Engineer: The target is the bacterial large ribosomal subunit protein uL29.
Target sequence: MNADELRSLEVVDLEAKVKALEEDLFKVRFQHATAQLSDTSKIGKAKRLLARARTLLAERKAAAAS
Starting antibody Fv, VH then VL: VH: EVKLQESGPGLVAPSQSLSITCTVSGFSLTDYDVNWVRQPPGKGLEWLGMIDLDGDAYYNSALKSRLSISKDNSKSQVFLKMNSLQTDDTARYYCARFLVADENHLTTYWGQGTSVTVSS VL: DIELTQSPASLAVSLGQRATISCRASKSLTGFAGIMMFWYQQKPGQPPKLLIYLVSNRASGVPDRFWGSGSGTDFTLNIHPVEEEDAATYYCQHIGLDYTTFGAGTKLEIK

This is the structural model for those sequences.
Amino acid sequence: MNADELRSLEVVDLEAKVKALEEDLFKVRFQHATAQLSDTSKIGKAKRLLARARTLLAERKAAAAS
Amino acid sequence: EVKLQESGPGLVAPSQSLSITCTVSGFSLTDYDVNWVRQPPGKGLEWLGMIDLDGDAYYNSALKSRLSISKDNSKSQVFLKMNSLQTDDTARYYCARFLVADENHLTTYWGQGTSVTVSS
Amino acid sequence: DIELTQSPASLAVSLGQRATISCRASKSLTGFAGIMMFWYQQKPGQPPKLLIYLVSNRASGVPDRFWGSGSGTDFTLNIHPVEEEDAATYYCQHIGLDYTTFGAGTKLEIK
């Protein structure tokens, strides 16, 4: 999912997406730590996507509070 | 094959900074995370933080204002720095690797730890 | 962050009896987090030794008289039958996405 797809989500859906991305990153980190992950670039990709989603969520919440 | 070994100053004066080095072998720091844990004499284990394969550091929130974790991948070294030491920072300091696959099991690797005493 | 509360802080158990050590999480652990519970044995002057990983799996070389169970907020380590060599301090550990936490420890003595 790219930044434009994330921007199209409502706040509730974006909150749910952040939780799903956290779970995905946790799973990928575990697979890597236990030598079950052949493509280690997946960790960096998952980290960046989660960071993007968290930033968008924080911006949406700040805008709603103002 | 996997080894972690801590090296630190032993004795540090209050208000000074602590620097500890963890030297690793048998694995690459570009592939795996390293954790720091301390244990005051007669007390329990306290997680201090970790540095991941990308070099991003994460910290125990209660201590984060005083901690810095970094690494040098080419030297196989991880560094812990703690500022503004007090006597209750006296502890054995460990570096460790968690969630290690070994045949059909998981295991952990811990260094022997290095003792740090904060005293005038 | 998750806090772990171990109980009891210490216990004394007769040889051959059961020791049960509790670890309670400050909030319910679900999904992948729910299996990220570990138990350690530590004897004086040594680093911790892993006994149980992922709630209920014994680490290599750990006898089957050690077993773990639990879910949600409540996790246990059981030792049965207790032997003299089991005198030690036991810690639970949760590994989160970007943090780790330990229980305060439970000292087991043989009476």
Structures and outcomes alike are computed, not measured: every effect reported here rests on how a structure prediction model scores the interface. H: and L: mark the binder's heavy and light chains, residues without a prefix are the target's, and numbering runs sequentially along each chain.
Trial 1 makes two swaps in CDR-L1, L:F32S and L:M36R. L:Phe32 makes a backbone hydrogen bond to Glu23 and packs against Phe26, Lys27 and Phe30; L:Met36 sits against Phe26 and Phe30. Would the L:F32S, L:M36R variant bind the target less well than the current lead, which is still the starting design?

Analyst: Yes, far less well, by prediction. The model can't settle on a trustworthy placement, so there are no new contacts to read. A likely reason is that a small polar serine and a charged arginine both suit the two target phenylalanines poorly, but the pair doesn't show which swap hurts more. The starting design stays in the lead.

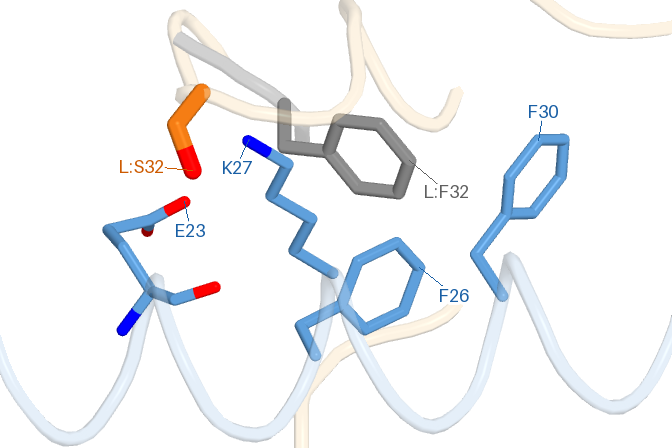
Close-up of L:F32S, with the old side chain in gray, the new one in orange and the target's Glu23, Phe26, Lys27 and Phe30 in blue. Dashes in these pictures mark polar contacts in a single prediction; a bond that most other predictions lack is treated as absent in the text.

Engineer: For trial 2, I'm planning to introduce L:F32I and L:L97F. L:Phe32 has the contacts you just heard; L:Leu97, in CDR-L3, packs on Glu22, Leu25 and Phe26. What happens to binding?

Analyst: Predicted binding decreases, and the drop is large. Again no reliable pose emerges. Isoleucine is greasy but has no aromatic ring, and phenylalanine is bulkier than leucine, so either could be upsetting the fit. The lead is unchanged.

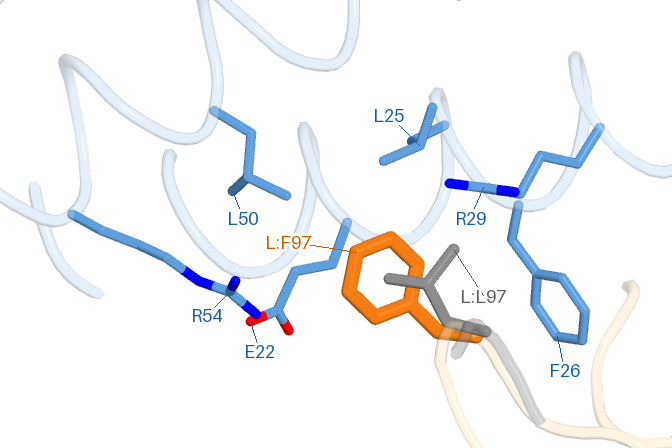
Close-up of L:L97F with the target's Glu22, Leu25, Phe26, Arg29, Leu50 and Arg54.

Engineer: Trial 3 pairs H:L99T with L:L97I. H:Leu99, in CDR-H3, packs on Phe30 and Ala33, and L:Leu97 still covers Glu22, Leu25 and Phe26. Would that be considered an affinity-maturing change?

Analyst: No, it is predicted to erode affinity. L:Ile97 keeps all of leucine's packing and adds a backbone hydrogen bond to Arg29. H:Thr99 still touches Ala33 but loses Phe30. Elsewhere, H:Tyr58 gives up a hydrogen bond to Arg29, and L:Met36 loses Phe30. The likelier weak point is threonine, which is smaller and more polar than leucine, though the pair can't prove it. The starting design still leads.

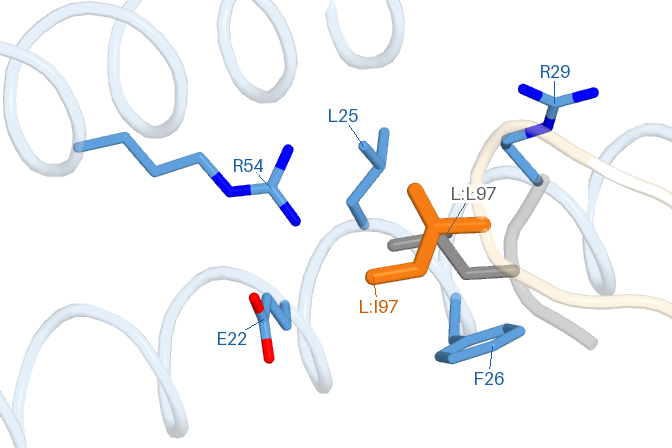
Close-up of L:L97I with the target's Glu22, Leu25, Phe26, Arg29 and Arg54.

Engineer: Trial 4 combines H:D31H, in CDR-H1, with L:F32K. H:Asp31 makes a backbone hydrogen bond to His32, and L:Phe32 is the residue packed around Phe26, Lys27 and Phe30. Predict the outcome on complex formation with the target.

Analyst: Complex formation is predicted to be disfavoured. H:His31 keeps the backbone bond, as a backbone contact can survive a side-chain change. L:Lys32 has only marginal contact with Glu23, and the aromatic packing is gone. The probable cost is trading a greasy ring for a charged chain beside phenylalanines, with opposite charge to Glu23 not making up for it. The lead stays put.

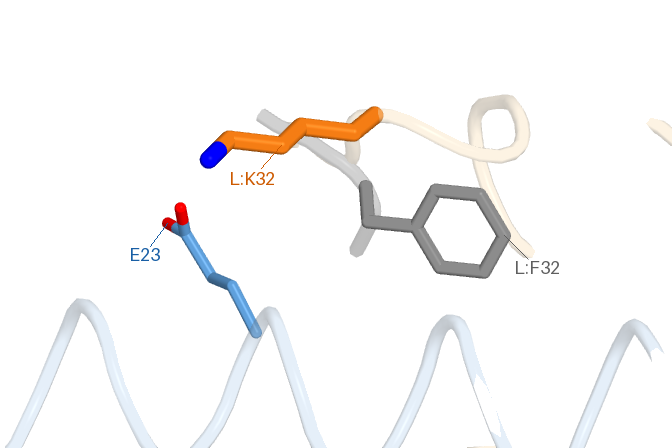
Close-up of L:F32K near the target's Glu23, with the old binder laid onto the new pose.

Engineer: Trial 5 stays in CDR-H3 with H:R97T and H:L99F. H:Arg97 only grazes Ala33, while H:Leu99 packs on Phe30 and Ala33. Would this variant bind less well than the current lead?

Analyst: Yes, much less well, the model predicts. There is no dependable pose, so the new contacts are unknown. Phenylalanine may simply be too large for leucine's place, but losing the arginine could matter too. The starting design remains the lead.

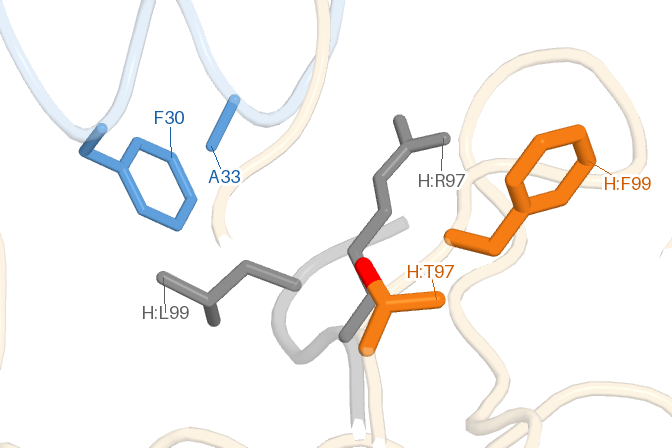
Close-up of H:L99F and H:R97T near the target's Phe30 and Ala33, with the variant laid onto the earlier design's pose.

Engineer: In trial 6, I'm planning to introduce H:D52W and H:A101L. H:Asp52, in CDR-H2, forms salt bridges with Arg29 and Lys47; H:Ala101, in CDR-H3, packs on Thr34. What happens to binding?

Analyst: Predicted binding increases, and this variant becomes the current lead. H:Trp52 swaps the salt bridges for packing on Leu25, Arg29 and Lys47, while H:Leu101 stays on Thr34. H:Tyr58 loses its hydrogen bond to Arg29. A plausible reason is that a broad aromatic ring suits both the greasy leucine and the long, positively charged side chains. The two swaps share the credit.

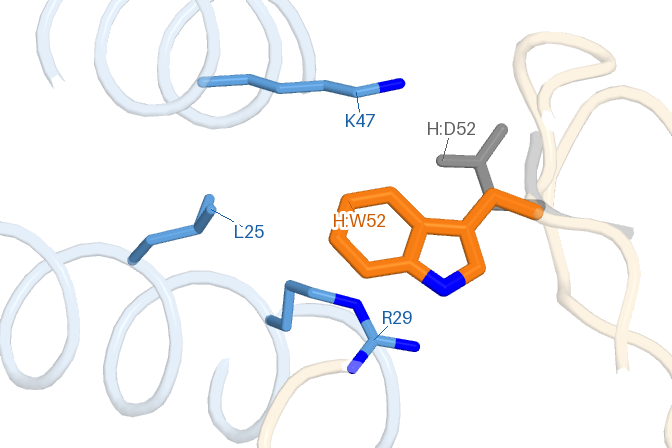
Close-up of H:D52W with the target's Leu25, Arg29 and Lys47.

Engineer: Trial 7 takes that tryptophan back to aspartate, H:W52D, and adds L:M36R. H:Trp52 packs on Leu25, Arg29 and Lys47, and L:Met36 on Phe26 and Phe30. Would that count as affinity-maturing?

Analyst: No, affinity is predicted to erode badly, and the model finds no pose it trusts. Aspartate at H:52 gave a readable interface in the starting design, so the charged L:Arg36 facing two phenylalanines is the likelier culprit, though not a proven one. The trial 6 design keeps the lead.

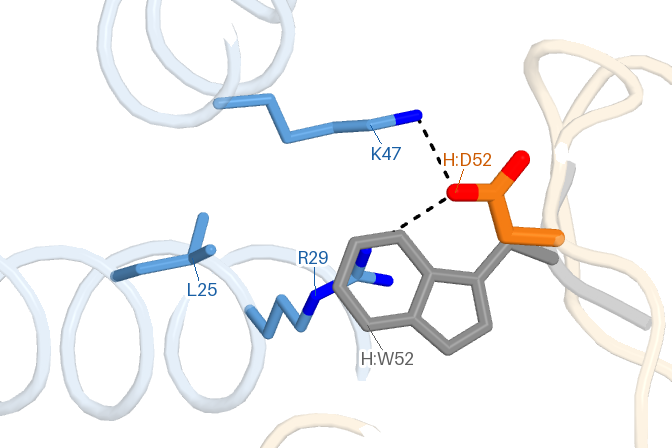
Close-up of H:W52D with the target's Leu25, Arg29 and Lys47.

Engineer: Trial 8 is H:L99A with L:F32Y. In the current lead H:Leu99 packs on Phe30, and L:Phe32 packs on Glu23, Phe26, Lys27 and Phe30 besides its backbone bond to Glu23. Predict the outcome on complex formation.

Analyst: It is predicted to be disfavoured. H:Ala99 has only slight contact with Phe30. L:Tyr32 keeps the backbone bond, Phe26 and Lys27, but loses its packing on Glu23 and Phe30. H:Leu106 also leaves Phe30. The shared theme is probably thinner greasy cover over Phe30. No change of lead.

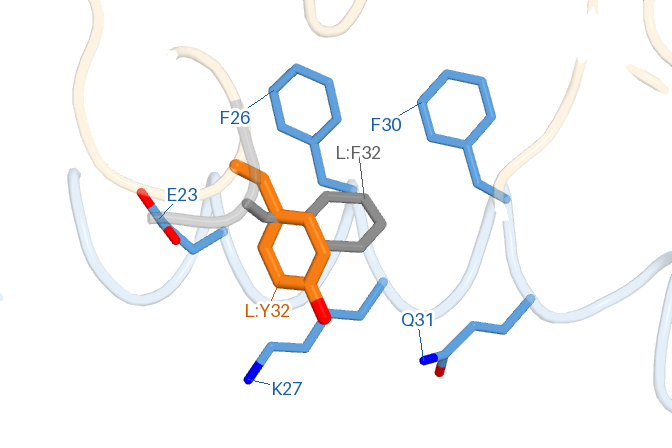
Close-up of L:F32Y with the target's Glu23, Phe26, Lys27, Phe30 and Gln31.

Engineer: Trial 9 is H:Y32R, in CDR-H1, plus H:L53F, in CDR-H2. H:Tyr32 packs on His32 and Ala33, and H:Leu53 on Ile43. Would this variant bind less well than the current lead?

Analyst: No, it is predicted to bind better, and it takes over the lead. H:Arg32 uses its side chain to hydrogen-bond the backbone of His32. H:Phe53 packs on both His32 and Ile43. The larger aromatic ring likely covers more surface, while arginine adds a polar contact; the trial doesn't separate them.

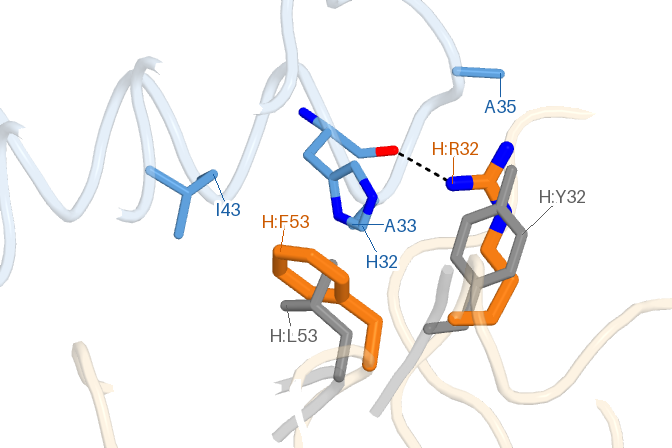
Close-up of H:Y32R and H:L53F with the target's His32, Ala33, Ala35 and Ile43.

Engineer: For trial 10, I'm planning to introduce H:Y58L, in CDR-H2, and L:L97M. H:Tyr58 is only marginally in touch with Lys47. L:Leu97 packs on Glu22, Leu25 and Phe26 and has a backbone hydrogen bond to Arg29. What happens to binding?

Analyst: Predicted binding decreases sharply. H:Leu58 has no lasting contact, yet L:Met97 keeps everything leucine had and adds Leu50. H:Asp33 loses its salt bridge with Arg29, which may contribute, but the contacts don't account for so large a drop. The trial 9 design still leads.

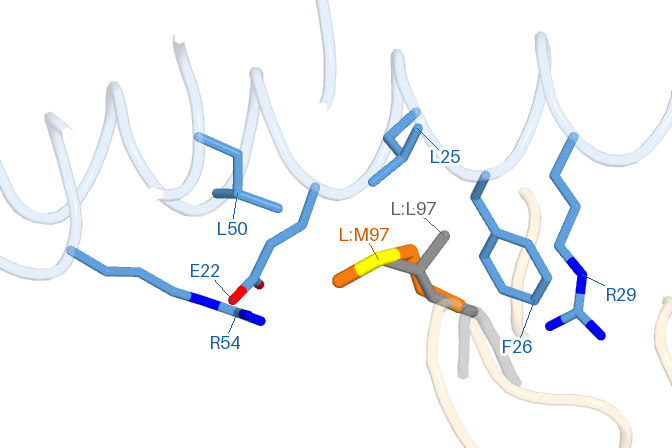
Close-up of L:L97M with the target's Glu22, Leu25, Phe26, Arg29, Leu50 and Arg54.

Engineer: Trial 11 brings H:L101Y together with L:L97F. H:Leu101 packs on Thr34; L:Leu97 has the contacts just described. Would that be an affinity-maturing change?

Analyst: No, predicted affinity falls. H:Tyr101 reaches Thr34 and Gln36. L:Phe97 keeps its packing and gains Leu50, but loses the backbone bond to Arg29. Around them, H:Asp54, H:Asp56 and H:Tyr58 pick up Arg29, while H:Asp33 lets go of it and H:Leu106 leaves Phe30. With gains and losses this mixed, the contacts give no clear reason. The lead holds.

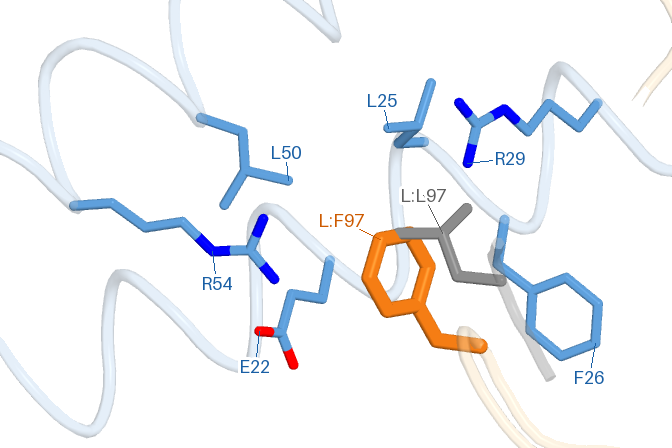
Close-up of L:L97F with the target's Glu22, Leu25, Phe26, Arg29, Leu50 and Arg54.

Engineer: Trial 12 is H:L99T with L:A33I, in CDR-L1. H:Leu99 packs on Phe30 and Ala33, and L:Ala33 just brushes Phe26. Predict the outcome on complex formation.

Analyst: Complex formation is predicted to be disfavoured. L:Ile33 gains packing on Lys27 and Phe30, but H:Thr99 drops Phe30 and only skims Ala33 and Thr34. L:Leu54 also loses Phe30. As in trial 3, threonine probably offers too little greasy surface, though L:Ile33 may be crowding its neighbours. The lead is the same.

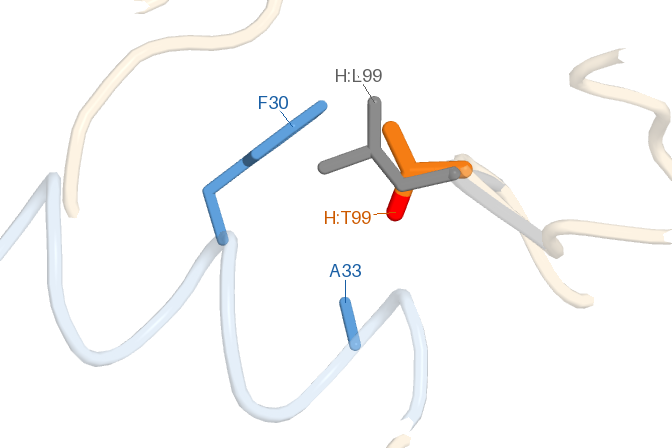
Close-up of H:L99T with the target's Phe30 and Ala33.

Engineer: Trial 13 makes two light-chain swaps, L:G34S in CDR-L1 and L:D98E in CDR-L3. Neither old residue has a steady contact with the target. Would this variant bind less well than the current lead?

Analyst: No, better, according to the prediction, and it becomes the new lead. L:Ser34 still has no steady contact, whereas L:Glu98 forms a salt bridge with Arg54. Glutamate carries aspartate's charge on a longer side chain, which probably lets it reach. That points to L:Glu98, but serine's share is untested.

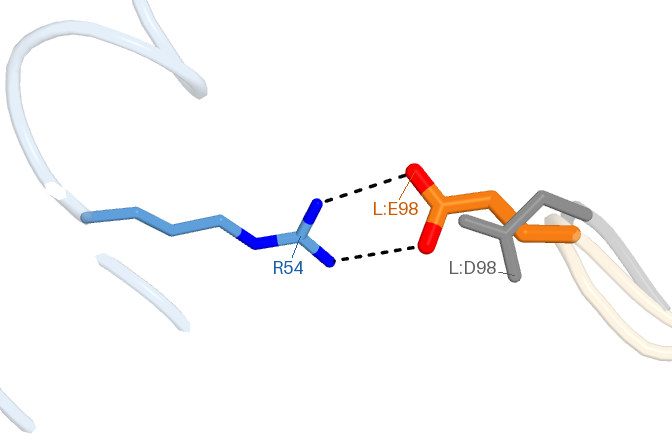
Close-up of L:D98E with the target's Arg54.

Engineer: For trial 14, I'm planning to introduce H:R32Y and H:F53L, undoing both trial 9 swaps. H:Arg32 bonds to the backbone of His32 and packs on Ala35; H:Phe53 packs on His32 and Ile43. What happens to binding?

Analyst: Predicted binding decreases. H:Tyr32 has only weak contact with His32, Ala33 and Gln36, and H:Leu53 packs on Thr40 instead of His32 and Ile43. The likely cost is the lost aromatic surface and arginine's polar contact. This agrees with trial 9 that the pair helps, still without dividing the credit. The trial 13 design stays ahead.

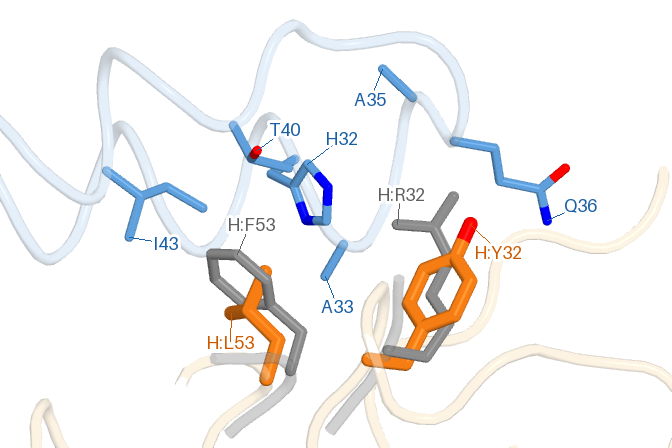
Close-up of H:R32Y and H:F53L with the target's His32, Ala33, Ala35, Gln36, Thr40 and Ile43.

Engineer: Trial 15 keeps H:Arg32 and combines H:F53L with L:L97F. H:Phe53 packs on His32 and Ile43; L:Leu97 packs on Glu22, Leu25 and Phe26, with its backbone bond to Arg29. Is this affinity-maturing?

Analyst: No, it is predicted to erode affinity severely. H:Leu53 again sits on Thr40, missing His32 and Ile43, probably because it is smaller than phenylalanine. L:Phe97 keeps all its contacts and adds Leu50. H:Leu106 loses Phe30. These changes don't explain the size of the fall.

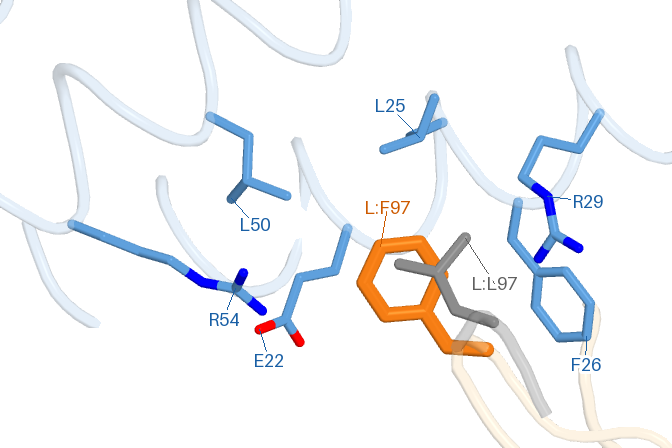
Close-up of L:L97F with the target's Glu22, Leu25, Phe26, Arg29, Leu50 and Arg54.

Engineer: So which design is the overall best?

Analyst: The trial 13 design, predicted to be far better than the start. It carries H:Y32R, H:D52W, H:L53F, H:A101L, L:G34S and L:D98E.
Final design, VH then VL: VH: EVKLQESGPGLVAPSQSLSITCTVSGFSLTDRDVNWVRQPPGKGLEWLGMIWFDGDAYYNSALKSRLSISKDNSKSQVFLKMNSLQTDDTARYYCARFLVLDENHLTTYWGQGTSVTVSS VL: DIELTQSPASLAVSLGQRATISCRASKSLTGFASIMMFWYQQKPGQPPKLLIYLVSNRASGVPDRFWGSGSGTDFTLNIHPVEEEDAATYYCQHIGLEYTTFGAGTKLEIK

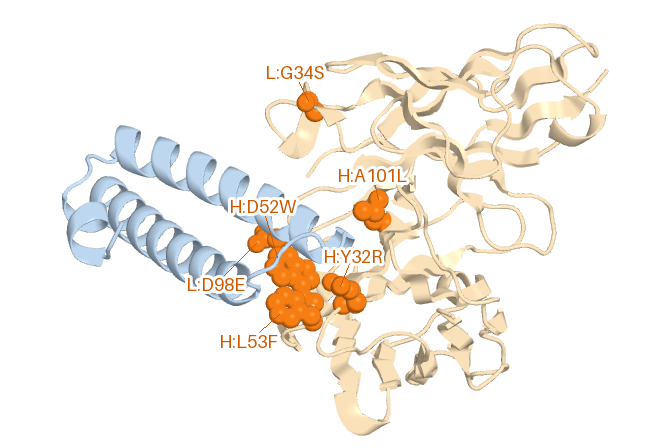
The whole final complex, target in pale blue and binder in pale orange, with the side chains that differ from the start as orange spheres.

Engineer: What does this target want from a binder?

Analyst: The predictions favor greasy cover over Phe26 and Phe30. Keep phenylalanine at L:32, where serine, isoleucine, lysine and tyrosine all sit in losing pairs, and an uncharged, greasy residue such as methionine at L:36, where arginine fails twice. At H:99, leucine looks the right size: threonine, alanine and phenylalanine all come with losses. L:Leu97 is also best left alone, although its replacements often keep its contacts, so the reason is unclear.

Around the positive charges, the predictions favor tryptophan at H:52 against Arg29 and Lys47, arriving together with leucine at H:101. Glutamate at L:98 suits Arg54. H:Asp33, H:Asp54 and H:Asp56 also make salt bridges to Arg29 or Lys47 in the final model, but were never varied. Near His32 and Ile43, arginine at H:32 and phenylalanine at H:53 work as a pair.

What to avoid is charge facing the phenylalanines, and small or polar side chains where greasy ones pack. Extra contacts alone are no guide, since several losing variants gain some. Every trial changes two residues, so these single-position lessons remain inferences.